Side-chain changes in a minibinder against DNA protection during starvation protein

The binder covered a mostly helical surface on the bacterial DNA protection during starvation protein. One stretch of that surface presented an isoleucine and an alanine, followed by acidic glutamates. Another, near the C terminus, presented the rings of a tryptophan, a phenylalanine and a histidine. The binder, 71 residues long, met them with two helices and the connecting loop.

Target sequence: MHKTRNDLPLKTRTAVCKLLNERLSDLIDLKLQTKQAHWNVKGPSFIALHELFDEIAAVLEPLIDSTAERITALGGIAEGTVPVIAKRSSLEAYPLNIADGLDHVEALASAFGVAGKATRKSIDEADELGDADTADLFTGASRELDKQLWFLEAHLQADQ

Starting binder sequence: GMGNLTPEQRQTRDHYAVLVAMDARFRARFGDEPRLAGAYAMYDRILEKWAARLRRFLSDGDIEAVADAVR

Backbone model:
Amino acid sequence: MHKTRNDLPLKTRTAVCKLLNERLSDLIDLKLQTKQAHWNVKGPSFIALHELFDEIAAVLEPLIDSTAERITALGGIAEGTVPVIAKRSSLEAYPLNIADGLDHVEALASAFGVAGKATRKSIDEADELGDADTADLFTGASRELDKQLWFLEAHLQADQ
Amino acid sequence: GMGNLTPEQRQTRDHYAVLVAMDARFRARFGDEPRLAGAYAMYDRILEKWAARLRRFLSDGDIEAVADAVR
């Protein structure tokens, strides 16, 4: 931890930065999985899903940035490189054996569900640690992940 | 006119038509849902991007005709 005039206790800042880094890894992995779907989608709705997945990936960028910058604002080190993410992310591996657009929508909905659940739990954890500002950051991220999950699931429901 | 499009131009037109159809189907299913305003804005940006590509070789009237055929 770097020295700072931030008034939160060192033990709080240390624990919250660990939590923030866990969600940072989830968000970066989720963005890469969304881009994976964007690159590999096929089928008659290909172009629509291709464009929509790229838009969804772009929504994650400001969430990643604000999470990383909260870490550094608290005196921590944002750990956003591939070797760290591969070990720390709570997401499952993205399937490499799918092509159809609805299979990609289903895989992404599953990944967004996992990330959303972890982020929602982190709201309470940050609050219990005494950092209401990080709890608020996670609340905003949680709402955004919920919106994207709902958007993805709407495409599955339209076929039912 | 639309009768003399290159294969690449026809593909661009066909992609636009798919995007219009998906947008129309999504809006018809969910209506004026305020929680989906962000999703609707995504569709608007995508449709404008592709309409701009079509304007390089189609009139606004032709572009609207493509959209009308799939709505």

None of these binders was made or assayed, so all structures and binding effects are predictions. Each design made one change to the reference, meaning the best design up to that point, beginning with the starting binder.

1. H15E was predicted to make little difference to binding. In the reference, His15 on the binder's first helix lay against target Ile47. Glutamate put a negative charge beside that nonpolar side chain, but the design could not be placed reliably on the target, so its contacts offered no explanation for the tie. His15 stayed.

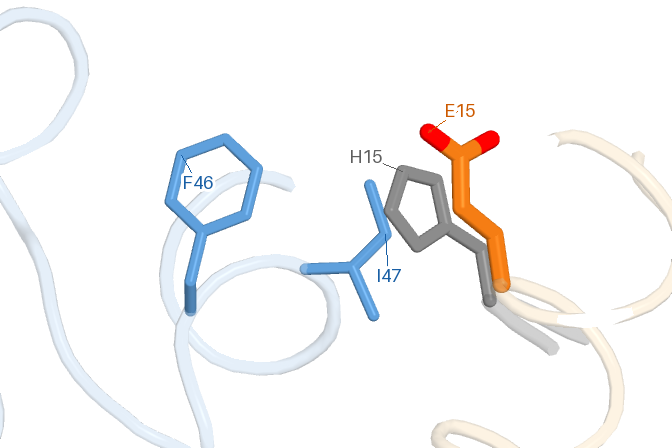
H15E beside target Phe46 and Ile47, with the old side chain in gray, the new one in orange and target residues in blue. Each close-up shows one of several predicted models, with close polar atoms joined by dashes; the discussion ignores those that don't recur across predictions.

2. Carrying Y43V, the binder formed a weaker predicted interaction than the reference did. Tyr43, on its second helix, had rested against target Phe151 and formed a hydrogen bond with target His155. The new binding geometry was uncertain, but valine has neither the reach of the ring nor its hydroxyl, which plausibly accounted for the loss. The change was dropped.

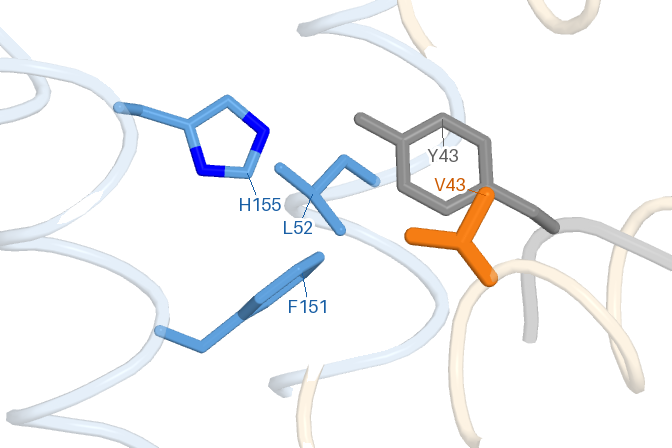
Y43V with target Leu52, Phe151 and His155.

3. For K49H, the direction of predicted binding was downward. Lys49, also on the binder's second helix, had formed a salt bridge with target Glu51. Histidine is shorter and mostly uncharged at neutral pH, so it may have been unable to sustain that pairing, although no dependable arrangement of the complex emerged to show this. Lysine was retained.

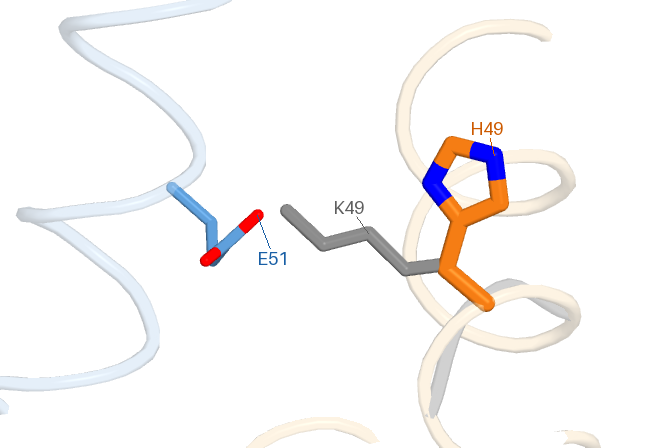
K49H laid onto the reference pose, with target Glu51.

4. Given K49N, the design was expected to fall short of the reference. Its placement on the target was again unresolved. Asparagine can form hydrogen bonds, but it is short and has no charge to offer target Glu51. Together with the histidine result, this suggested that polarity alone was insufficient at binder position 49, and the reference stood.

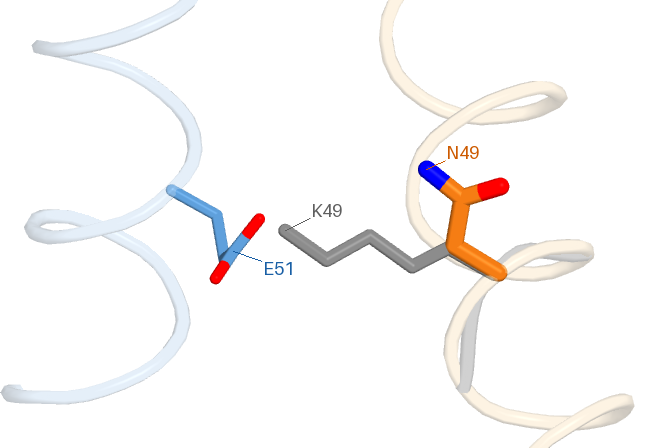
K49N superimposed on the reference pose, beside target Glu51.

5. A39K probably impaired binding, going by the prediction. The small Ala39 on the binder's second helix had sat against target Phe151. Lysine brought a long, charged side chain to this aromatic surface, where shielding a charge from water would be costly. That explanation remained an inference, since the new contacts could not be assigned with confidence. The change was set aside.

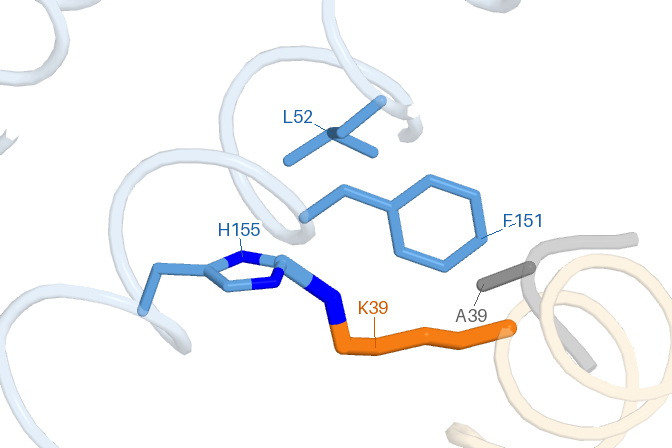
A39K among target Leu52, Phe151 and His155.

6. With A39L, the binder's modelled interaction was stronger than that of the reference. Leu39 lay against target Phe151 as alanine had, but with more nonpolar surface to cover the ring. The surrounding contacts shifted too: binder Phe26 and Tyr43 came away from Phe151, while binder Arg25 and Phe26 reached target Ala158. The contrast with lysine suggested that added bulk suited this site when it was hydrophobic. This design became the reference.

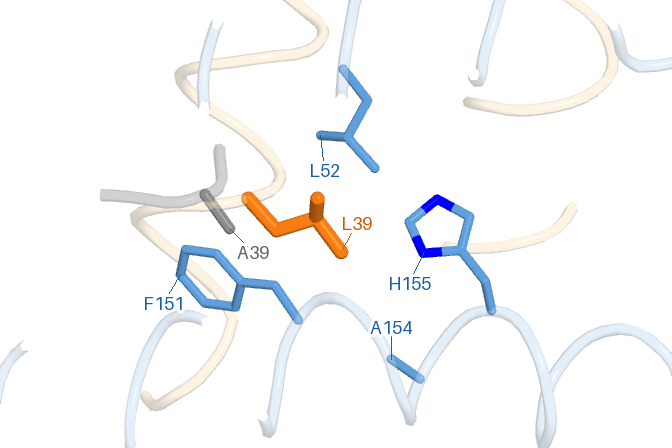
A39L with target Leu52, Phe151, Ala154 and His155.

7. For K49R, predicted binding moved in neither direction to any clear degree. Arginine preserved the salt bridge to target Glu51 and added one to target Glu55, while binder Arg25 lost touch with target Ala158. A long, positive side chain appeared to be what position 49 needed, since lysine and arginine served where histidine and asparagine had not. The extra pairing brought no net benefit, and Lys49 stayed.

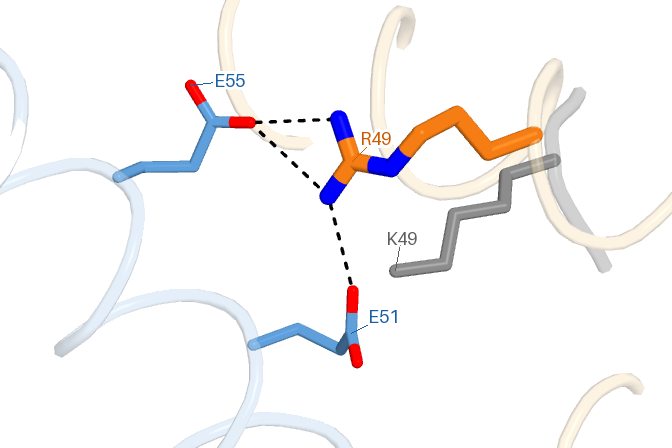
K49R with target Glu51 and Glu55.

8. Given R35F, the design was expected to bind about as well as the reference. Arg35, in the loop between the binder's interface helices, had leaned on target Trp150, and phenylalanine did the same. Binder Arg25 again left target Ala158. Both arginine and an aromatic ring can lie favorably against tryptophan, so the exchange may have been an even one. It was not adopted.

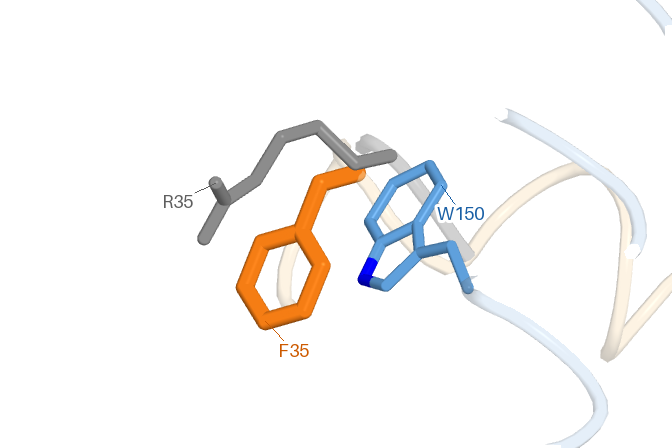
R35F next to target Trp150.

9. R29T likely had little effect on binding, as computed. Arg29, late in the binder's first helix, had only grazed target Gln157 and Ala158, whereas threonine settled against Ala158. Binder Phe30 gained contact with both target residues, and binder Arg25 traded its packing on Ala158 for a hydrogen bond to that residue's backbone. These additions near the target's chain end did not translate into an advantage, and Arg29 remained.

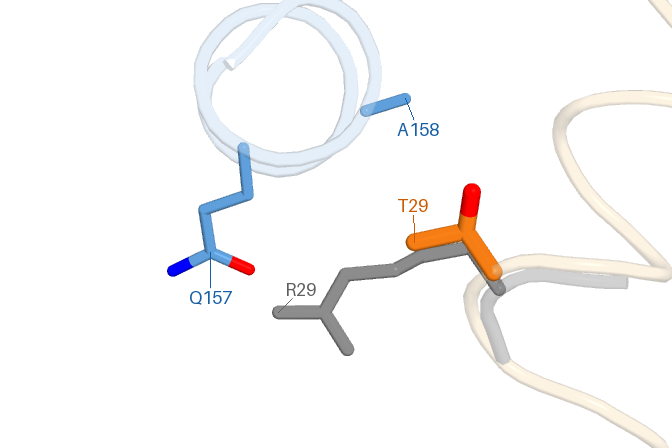
R29T with target Gln157 and Ala158.

10. Carrying V18L, the binder was predicted to hold the target less tightly than the reference did. Valine and leucine at this first-helix position both met target Ile47. The contact between binder Arg25 and target Ala158 disappeared, but it had also disappeared in designs that tied, so the contacts did not explain the decline. The longer leucine may simply have fitted less comfortably. Val18 was kept.

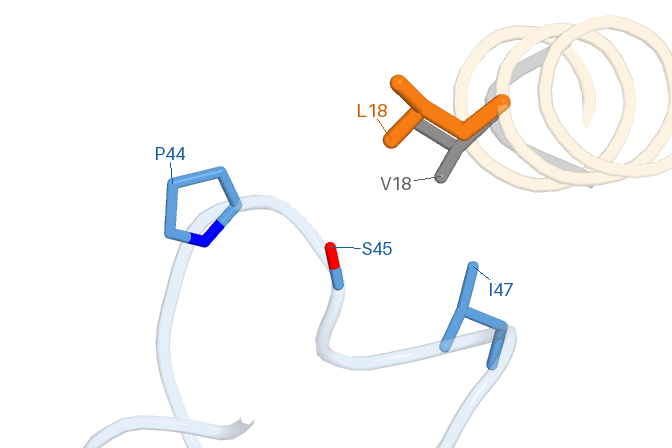
V18L near target Pro44, Ser45 and Ile47.

11. For R35A, computed binding stayed roughly level. Even alanine touched target Trp150 from the binder's loop, and the other contacts held. Removing most of the side chain along with its charge had no evident cost, which implied that the tip of Arg35 contributed little. The reference was unchanged.

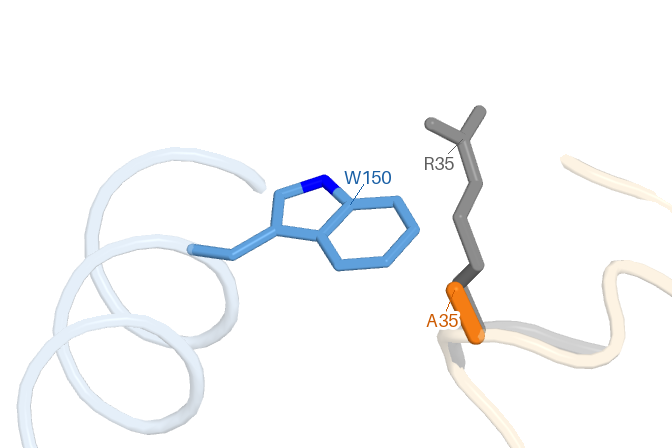
R35A beside target Trp150.

12. Given R35Q, the design was expected to be about equal to the reference in binding. Glutamine, polar but neutral, took over arginine's contact with target Trp150. This strengthened the impression that binder position 35 was indifferent to side-chain chemistry, and the change was not carried forward.

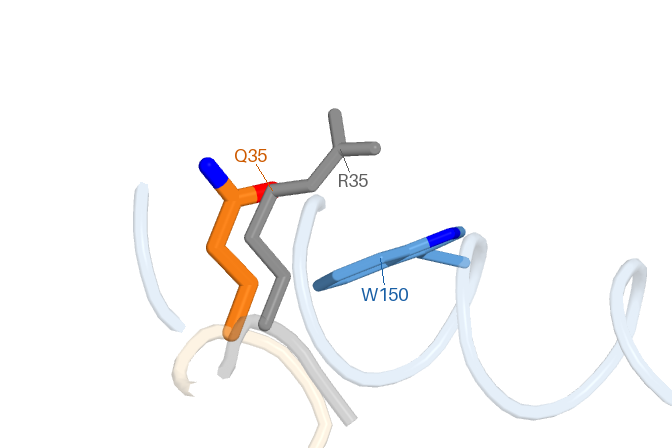
R35Q with target Trp150.

13. F57Y was predicted to leave binding much as it was. Binder Phe57 lay in a loop beyond the second helix, and neither it nor tyrosine made lasting contact with the target. The added hydroxyl presumably had no partner across the interface. Binder Arg25 lost target Ala158 even with this remote change, a hint that their contact was marginal. Phe57 stayed.

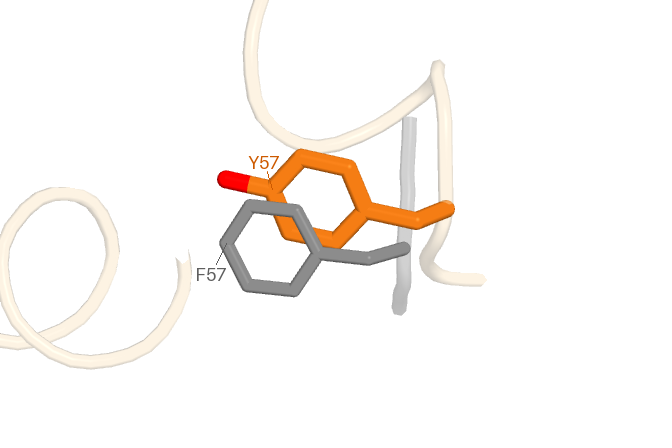
F57Y, with no target residue near enough to be drawn.

14. With L19I, the binder formed a stronger predicted interaction than the reference did. Isoleucine on the first helix covered target Ile47 and Ala48, just as leucine had, and binder Met42 on the second helix gained contact with target Ile56. Isoleucine is the same size as leucine but branches closer to the backbone, so the gain may have come from a better match of shape or a small reseating of the binder. This design, containing A39L and L19I, became the reference.

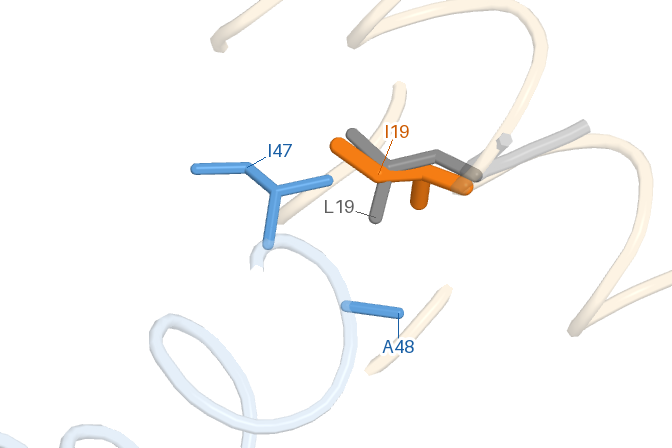
L19I with target Ile47 and Ala48.

15. For R35M, modelled binding showed no clear rise or fall. Methionine gave up arginine's contact with target Trp150 and merely brushed target Phe151, while binder Arg25 parted from target Ala158. Even the contact with Trp150 thus seemed dispensable at this position, perhaps because binder Glu33 and Leu36 also lay against that ring. Arg35 was retained.

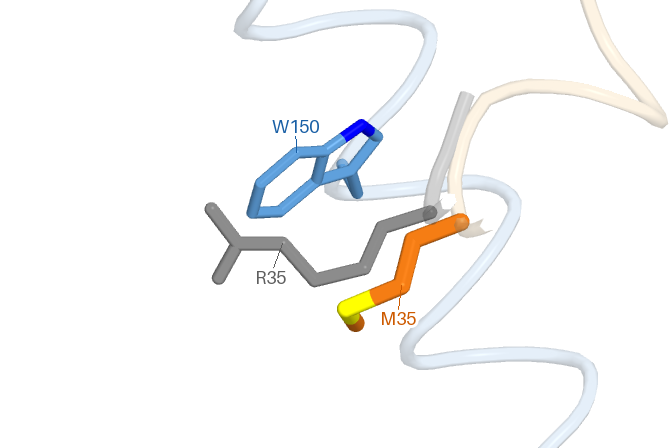
R35M shown with target Trp150.

16. Given F30W, the design was expected roughly to match the reference. Phe30, at the end of the binder's first helix, had rested on target Ala154, and the larger tryptophan met target Gln157 instead. Binder Arg25 also lost its contact with target Ala158. The bigger ring apparently exchanged one partner for another of similar value, so Phe30 stayed.

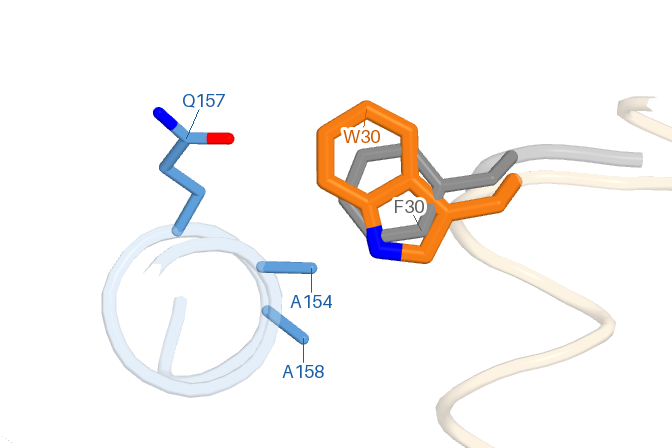
F30W with target Ala154, Gln157 and Ala158.

17. F26L was predicted to improve binding by a large margin. Phe26, on the binder's first helix, had contacted target Ala154, His155 and Ala158, and leucine kept Ala154 and His155. Elsewhere, binder Met22 gained target His155, binder Arg29 gained target Ala158, and binder Trp50 gained target Glu51, while binder Met42 drew away from target Leu52 and Ile56. Shifts on both helices suggested that the rigid ring had been too bulky, and that a smaller hydrophobic side chain let the binder settle more favorably. The change was kept.

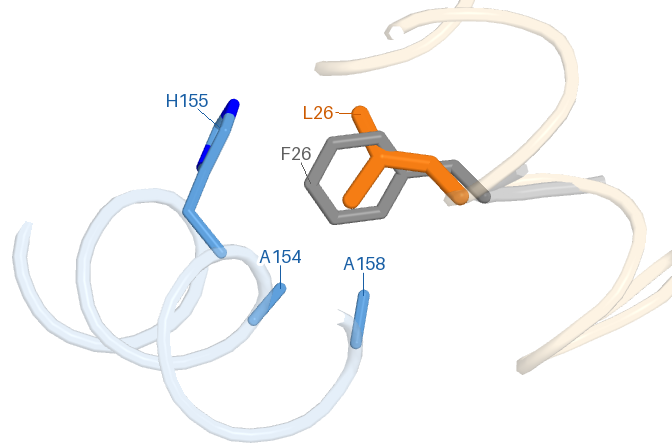
F26L with target Ala154, His155 and Ala158.

Design 17 was the best overall. It combined A39L, L19I and F26L, had a confidently modelled interface, and was predicted to bind far better than the starting binder.

Final binder sequence: GMGNLTPEQRQTRDHYAVIVAMDARLRARFGDEPRLAGLYAMYDRILEKWAARLRRFLSDGDIEAVADAVR

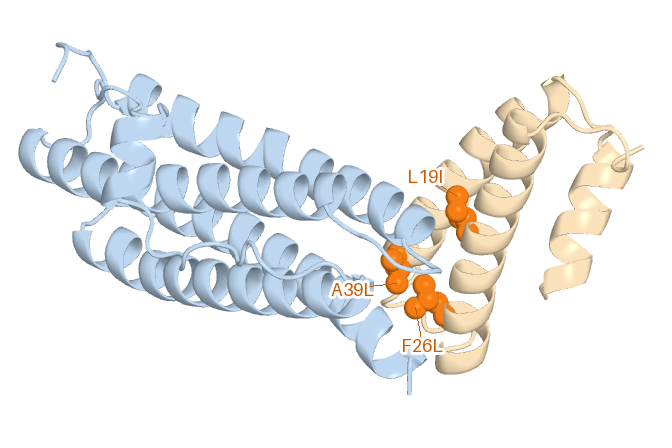
The whole final complex, with the target in pale blue, the binder in pale orange and the side chains that differ from the start as orange spheres.

The predictions favored aliphatic side chains of closely matched size and shape on this target's nonpolar patches. Around target Phe151, Ala154 and His155, that meant leucine at binder positions 26 and 39, with Tyr43 supplying a hydrogen bond to His155. Around target Ile47 and Ala48, it meant the beta-branched binder residues Val18 and Ile19, alongside His15, Met22 and Trp50. The acidic patch called for a long, positive side chain, lysine or arginine, at binder position 49 to pair with target Glu51. Binder Arg45 likewise paired with target Glu55, though it was never varied.

On the binder, the predictions argued against lysine at position 39, valine at 43, leucine at 18 and shorter, largely neutral residues at 49, and they strongly preferred leucine to phenylalanine at 26. They were indifferent to every replacement tried at position 35, and to the single changes at 29, 30, 57 and, with its geometry uncertain, 15. Extra contacts alone did not ensure better predicted binding, and every gain came from resizing or reshaping a nonpolar side chain that already touched the target.